# Reading a nanobody interface on thymidylate kinase

Thymidylate kinase is the enzyme that phosphorylates dTMP to make dTDP. The site considered here is built mostly from helices and loops and mixes charged, polar and nonpolar side chains. Every structure and binding effect below is computed by a predictive model, not measured.

The target sequence is: MSSGTGLFVTFEGGEGAGKSTQIRRLAESLRANGYDVLLTREPGGSSGAEAVRHVLLSGAAEAFGTRMEAILFAAARNDHVEEVIRPALAAQTVVLCDRFMDSSRVYQGVTGNLEAEFIETLQRVAVNGIVPDCTLILDLPATAGLERARRRGATADLGPDRYEKEELQTHEKRREAFLDIAAREPERCHVIDAMQAEETIATAIFAVVEHHLLPRETPTTAAGDAENRAEAAHE

The starting nanobody, our first working design, is: QLQLVESGGGLVQAGGSMRLSCAASRNIGRLVVGWHRQAPGKQRELVAKIFNEDTSYADSVKGRFTISRDNTKNTVYLQMNSLKVEDTAVYYCAAYLEQFQEEYWGQGTQVTVSS

The predicted pose of the binder on its target:
């Protein structure tokens, strides 16, 4: 993976966690350090995935049940992987993806009430050997996330509260599901406390991603530390 | 593409009632749907929101406005009672799809409350 390939970074988390802001900030920091960066998101990101996105947005899949919806998300993911992500990684690009396989585990699996084995099988087929090197889970309580959406938002108002029992319960259930994923896959997943200031979050994220990029320092290594040293203690 | 089409606006006397409709091009069960309004020279503000059984309202309209939905018609309603001149605005329907991180807006419908 790291030897002769790029780095695949995914961002996960609930509404209001600041994923889009942090993705943009990370891209700027990585580019300033000489990395090629591709920004993408799911569902979508390739022509086939965009076609499937239109079907999903139509609501048609919901009429046929959550299993059909989950399969369509997986199909979009597979096209996105093969047409965009895999080629970018082969070109030694850092790929920053807003949502990926973990979103299907949470949205279709946990809150969609689908069997975990079914969802895992779909993801295995869809990703076809491409697994994120690093997944950043931006975590905050659902109430705080919905409040931040109010401040940024296009759904925003400046009013105090638009949340009630069911909406809050669903968002907390999704939050817990993301944290459960991180607990089960601690080598890949990094939980970032999104209650912090935007700049503090960005610094923490860069430190995590930088760790995945930098090889072990040698005593005589020049100022090229930002360059990928695929040969060092990788693999 | 999700399309939202508002209807039901127009001219009404203060103290009167009016019902706005927002027809969606898809099923609405998983959508967060809200009514917003923008009075001349003012910022757009959320008036009412509905998600599943949960509703919420701006303080300025509580007790006078009721948001509801009919899933069989893919339609969200705003019932506006005891209308005031201050309720004069363009009313917009908006919807949000969280996993897609997409929001959609209708073109708006004018509500004019005369004294």
């Amino acid at each position: 993976m790291s030897s002769g390939t790029g780095l695949f970074v995914t961002f996960e988390g609930g509404e209001g966690a600041g994923k889009s802001t942090q993705i943009r900030r990370l891209a700027e920091s990585l580019r300033a350090n000489g990395y090629d960066v591709l920004l993408t998101r799911e569902p979508g990101g390739s022509s086939g995935a965009e076609a499937v996105r239109h079907v999903l947005l139509s609501g048609a899949a919901e009429a046929f049940g959550t299993r059909m919806e989950a399969i369509l998300f997986a199909a979009a993911r597979n096209d996105h992987v093969e047409e965009v992500i895999r080629p970018a990684l082969a070109a030694q690009t850092v790929v920053l993806c807003d949502r990926f396989m973990d979103s299907s585990r949470v949205y279709q699996g946990v809150t969609g009430n689908l069997e975990a084995e079914f969802i895992e099988t779909l993801q295995r087929v869809a990703v076809n050997g491409i697994v994120p090197d690093c997944t950043l889970i931006l975590d905050l309580p659902a109430t705080a996330g919905l409040e931040r959406a109010r401040r940024r938002g296009a759904t925003a108002d400046l009013g105090p509260d638009r949340y009630e029992k069911e909406e809050l319960q669903t968002h907390e259930k999704r939050r817990e599901a993301f944290l459960d994923i991180a607990a089960r896959e601690p080598e890949r997943c990094h939980v970032i406390d999104a209650m912090q200031a935007e700049e503090t979050i960005a610094t923490a994220i860069f430190a995590v991603v930088e760790h995945h990029l930098l090889p072990r320092e040698t005593p005589t290594t020049a100022a090229g530390d930002a360059e990928n040293r695929a040969e060092a203690a990788h693999e | 593409q999700l399309q939202l089409v508002e209807s039901g606006g127009g001219l009404v006397q203060a103290g009167g009632s009016m019902r706005l409709s927002c027809a969606a091009s898809r099923n609405i069960g998983r959508l967060v749907v809200g009514w917003h309004r923008q009075a001349p020279g003012k910022q757009r503000e959320l008036v009412a929101k509905i998600f599943n059984e949960d509703t919420s309202y701006a303080d300025s309209v509580k007790g006078r406005f009721t948001i509801s939905r009919d899933n069989t018609k893919n339609t969200v309603y705003l019932q506006m009672n005891s209308l005031k001149v201050e309720d004069t605005a363009v009313y917009y329907c908006a919807a949000y799809l969280e996993q897609f991180q997409e929001e959609y807006w209708g073109q708006g419908t004018q509500v004019t409350v005369s004294s």

Residues are numbered sequentially along each chain, not by an antibody scheme.

## The CDR2 region

Binder mutation D54Y, in CDR2, leaves binding about the same: true or false? False, as the variant is predicted to bind better.

The aspartate hydrogen-bonds to the backbone of target K165 and E166, but holds its negative charge near that of E166. Tyrosine is neutral, lies against target R162, Y163 and E166, and hydrogen-bonds to E166. Relief of charge repulsion is a plausible reason for the gain. D54Y joins the working design.

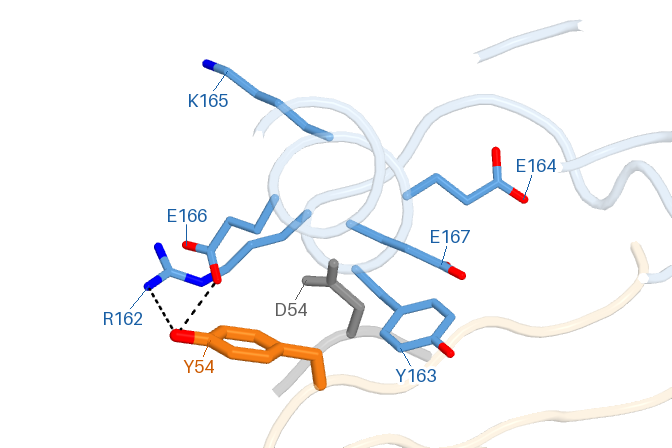
D54Y is shown with the old side chain in gray, the new one in orange and target residues R162 through E167 in blue. Throughout, dashed lines are the polar contacts of just the one model drawn; the text goes by what most predictions agree on, which may be fewer bonds.

What is the likely effect of K49Y, also in CDR2? The prediction is a large gain in binding.

Lysine forms a salt bridge with target E164 but sits near the positive target R150. Tyrosine keeps the contact with target Y163, rests against R150 and hydrogen-bonds to target E167. A neutral ring with a polar tip seems to suit these mixed charges. The pose also shifts, bringing binder framework residues Q43 and R44 against target T155, so the benefit may not be entirely local. K49Y is carried forward.

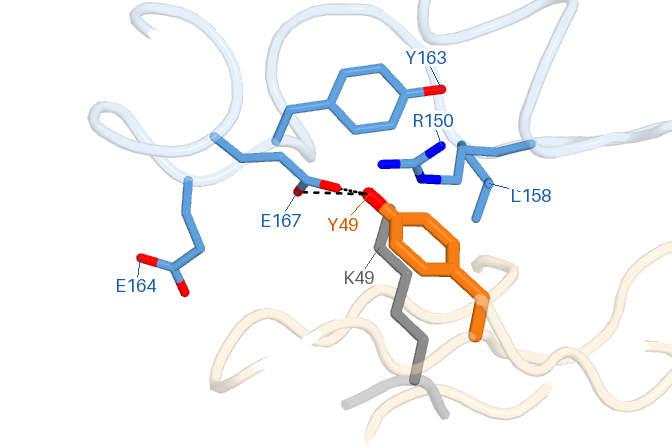
K49Y appears among target R150, Y163, E164 and E167.

## CDR1 and CDR2

Does R30N, in CDR1, make the binder less sticky toward the target? Yes, it is predicted to be less sticky.

Both side chains touch target E62, but the shorter, neutral asparagine cannot keep arginine's salt bridge to target E69. That loss probably matters, although binder Y96 also gives up hydrogen bonds elsewhere. The working design keeps R30.

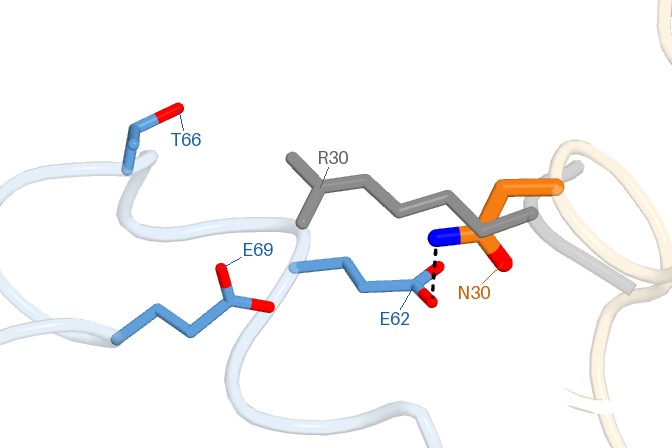
R30N is drawn with target E62, T66 and E69.

Back in CDR2, does the Y49I variant bind more tightly than the working design? No, it is expected to bind less tightly.

Isoleucine still meets target R150 but loses target Y163 and E167, including the hydrogen bond. Since it too is neutral, the comparison suggests that tyrosine's reach and hydroxyl add something beyond the absence of charge. Y49 stays.

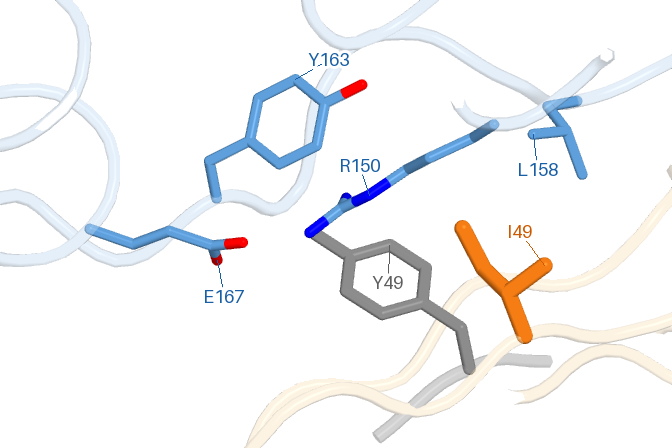
Y49I is shown beside target R150, L158, Y163 and E167.

Would the CDR2 variant T55V bind less or more avidly than the working design? Its predicted binding is about equal.

Threonine only grazes target R162, and the similarly sized valine makes no lasting contact. The interface appears to ask little of this side chain, and the mutation is not kept.

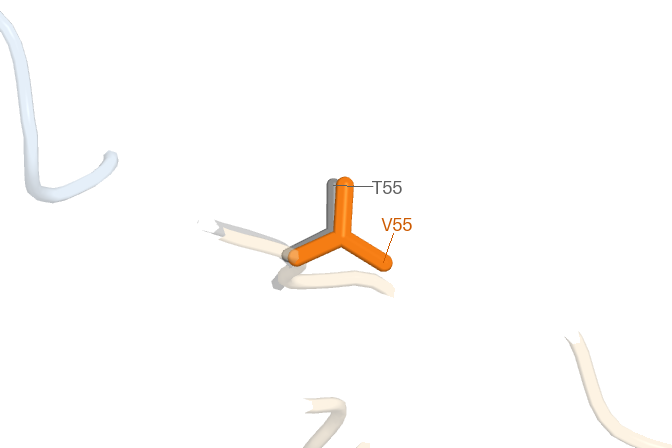
T55V is shown with no target residue close enough to draw.

## The CDR3 loop

Is it true that the CDR3 variant F100N and the working design bind about equally? No, the variant is predicted to bind far worse.

Phenylalanine nestles among target P43, R53, L56, L57 and F73, a largely hydrophobic pocket. With asparagine, the model cannot place the binder reliably, so there are no new contacts to interpret. A small polar amide is presumably a poor match for that lining. The mutation is dropped.

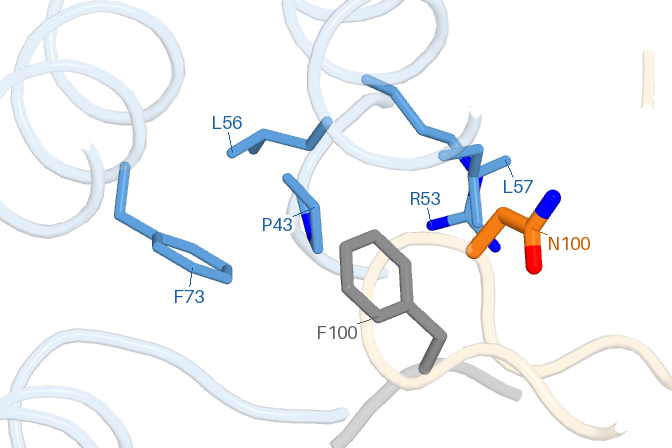
F100N is laid onto the earlier design's pose, with target P43, R53, L56, L57 and F73.

What would F100L most likely do at the same position? The model predicts a gain in binding.

Leucine keeps the contacts with target P43, L56, L57 and F73, and a hydrogen bond from its backbone replaces the packing against target R53. Elsewhere, binder N27 gains a hydrogen bond to target E62 and binder H36 to the backbone of target R151, while binder Y96 loses hydrogen bonds. The pocket seems to want a hydrophobic group without needing a ring, and the smaller one may let the binder settle better. F100L enters the working design.

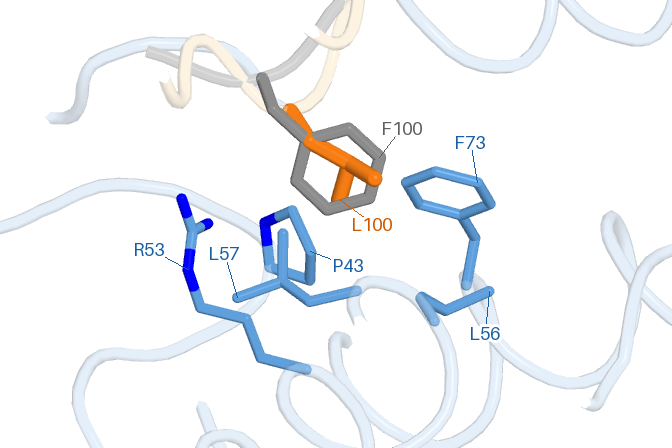
F100L is drawn among target P43, R53, L56, L57 and F73.

With Y104L, at the end of CDR3, does the binder lose some of its grip? Yes, its predicted grip is far weaker.

Tyrosine merely brushes target L57 and leucine has no stable contact, so the local contacts do not explain so large a loss. Binder H36 and L46 lose contacts with target R151, T155 and A156, hinting that the tyrosine supports the binding geometry indirectly. Y104 is retained.

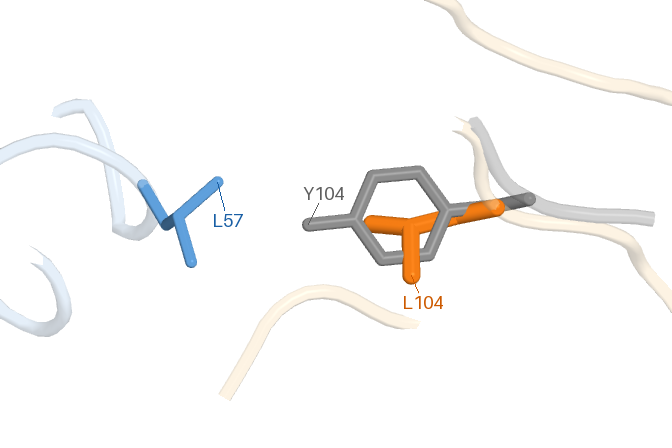
Y104L appears next to target L57.

## Along CDR1 and CDR2

Does the CDR1 variant R26L hold the target more tightly than the working design does? No, it is predicted to hold it far less tightly.

Arginine forms a salt bridge with target E62, hydrogen-bonds to the backbone of target L57 and leans on target S58. Leucine's side chain can make neither polar interaction, which may account for the drop, but the variant yields no trustworthy pose to check. R26 stays.

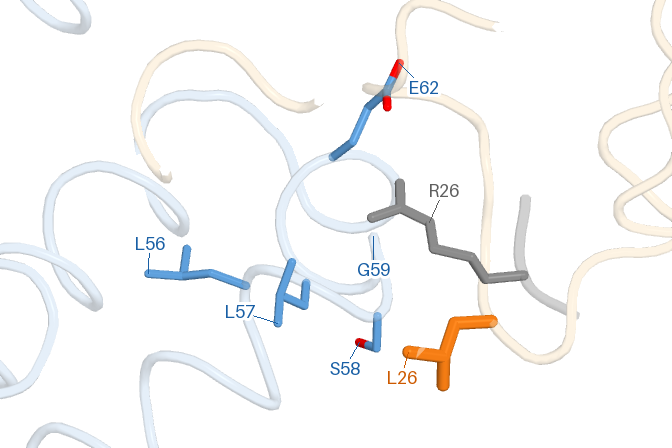
R26L is shown with target L57, S58, G59 and E62.

Can you tell whether F51D, in CDR2, makes binding more or less avid? The computed answer is less avid.

Phenylalanine makes only glancing contact with target R150 and E167. Aspartate gains a salt bridge to R150 but brings its charge close to E167, and binder E98 and Q99 lose hydrogen bonds to the target. These costs apparently outweigh the new bridge, so the working design keeps F51.

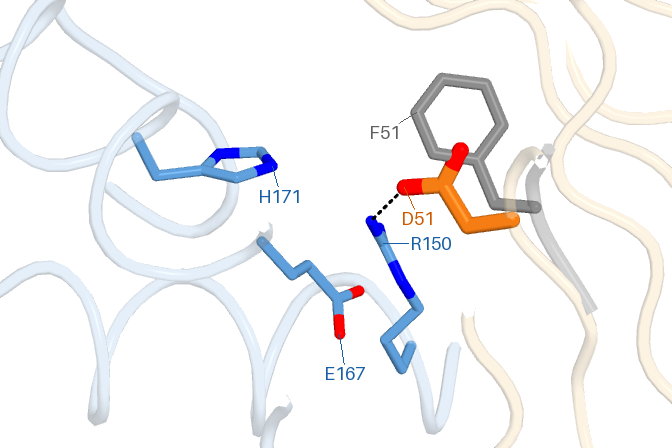
F51D is drawn near target R150, E167 and H171.

The CDR2 variant Y57R binds about as well as the working design: true or false? True, according to the prediction.

Tyrosine skims target D157, L158 and G159, and arginine likewise skims D157 and L158. No salt bridge forms, which suggests that an acid in the neighborhood is not enough to make a positive charge useful. The mutation is not adopted.

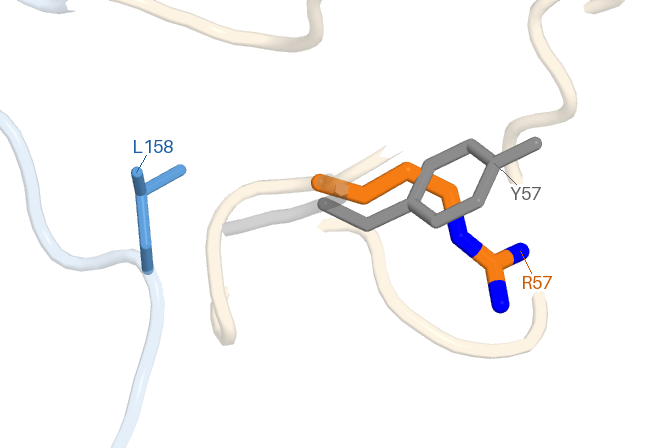
Y57R appears beside target L158.

What effect should we expect from Y49W in CDR2? The likely result is a loss in predicted binding.

Tryptophan contacts target R150, Y163 and E167, as tyrosine does, but lacks the hydrogen bond to E167. Taken with isoleucine, this points to the value of tyrosine's hydroxyl. Extra bulk may also play a part, since binder H36 and Y54 lose contacts. Y49 remains.

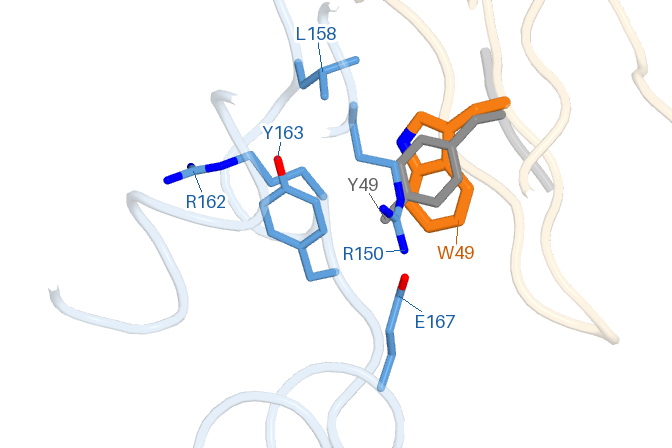
Y49W is shown among target R150, R162, Y163 and E167.

## Side chains in CDR3 and CDR2

Does the binder become less sticky with Q99L in CDR3? Yes, it is modelled as far less sticky.

Both side chains lie against target F73 and Y107. Leucine adds packing against target R99, but the backbone hydrogen bond to that residue disappears, as does glutamine's hydrogen bond to target Q108. Nonpolar contact seems unable to replace these polar links. The binder keeps Q99.

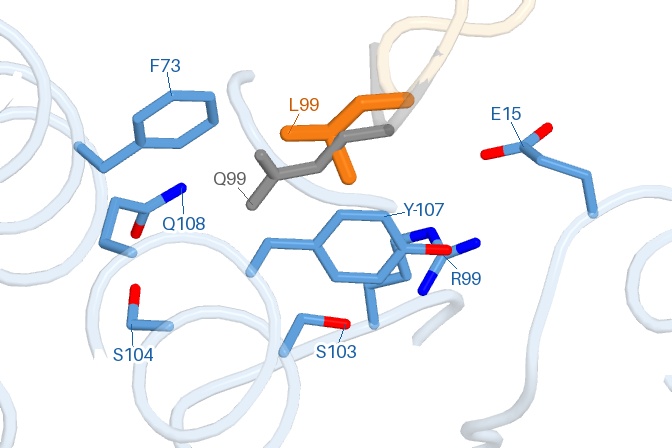
Q99L is drawn with target E15, F73, R99, Y107 and Q108.

Does Y54N, in CDR2, give tighter binding than the working design? No, predicted binding is about as tight.

In the current pose, tyrosine touches target E164, E166 and E167, and asparagine keeps E164 and E167. That a small neutral residue does about as well supports the inference that D54Y helps mainly by removing a negative charge. Y54 is left in place.

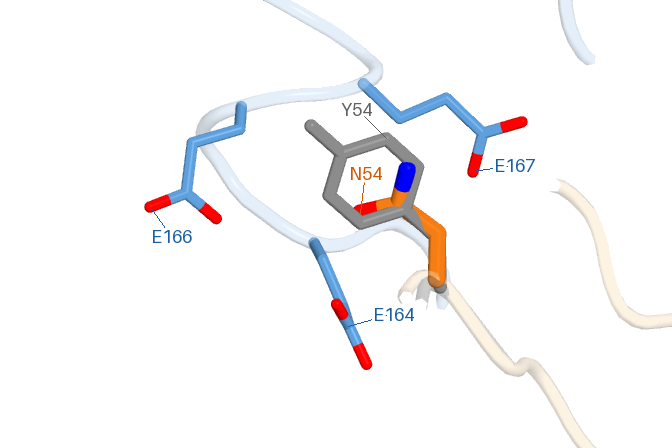
Y54N appears with target E164, E166 and E167.

## The whole interface

The best design overall carries K49Y, D54Y and F100L, and is predicted to bind far better than the start, with a confidently modelled interface.

Its sequence is: QLQLVESGGGLVQAGGSMRLSCAASRNIGRLVVGWHRQAPGKQRELVAYIFNEYTSYADSVKGRFTISRDNTKNTVYLQMNSLKVEDTAVYYCAAYLEQLQEEYWGQGTQVTVSS

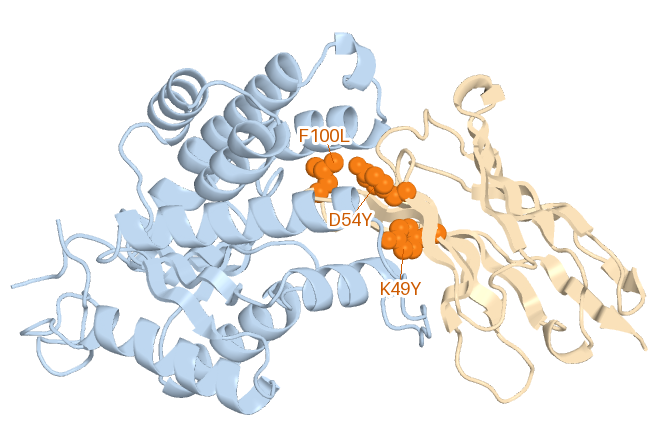
The final complex is shown with the target in pale blue, the binder in pale orange and the side chains changed by K49Y, D54Y and F100L as orange spheres.

The predictions favor a CDR3 that pairs a hydrophobic residue at binder position 100, with leucine the best of those tried, and a hydrogen-bonding glutamine at 99. In CDR1, they favor arginines at 26 and 30, facing target E62 and E69. In CDR2, they favor tyrosine at 49, spanning target R150 and E167, and a neutral residue at 54. Binder positions 55 and 57 tolerate the mutations tried.

The changes to avoid are negative charge at binder positions 51 or 54 near the target's glutamates, a small polar residue in the hydrophobic pocket, and nonpolar replacements for the polar links at 26, 49 and 99. The predictions also favor keeping binder Y104, however little of the target it touches.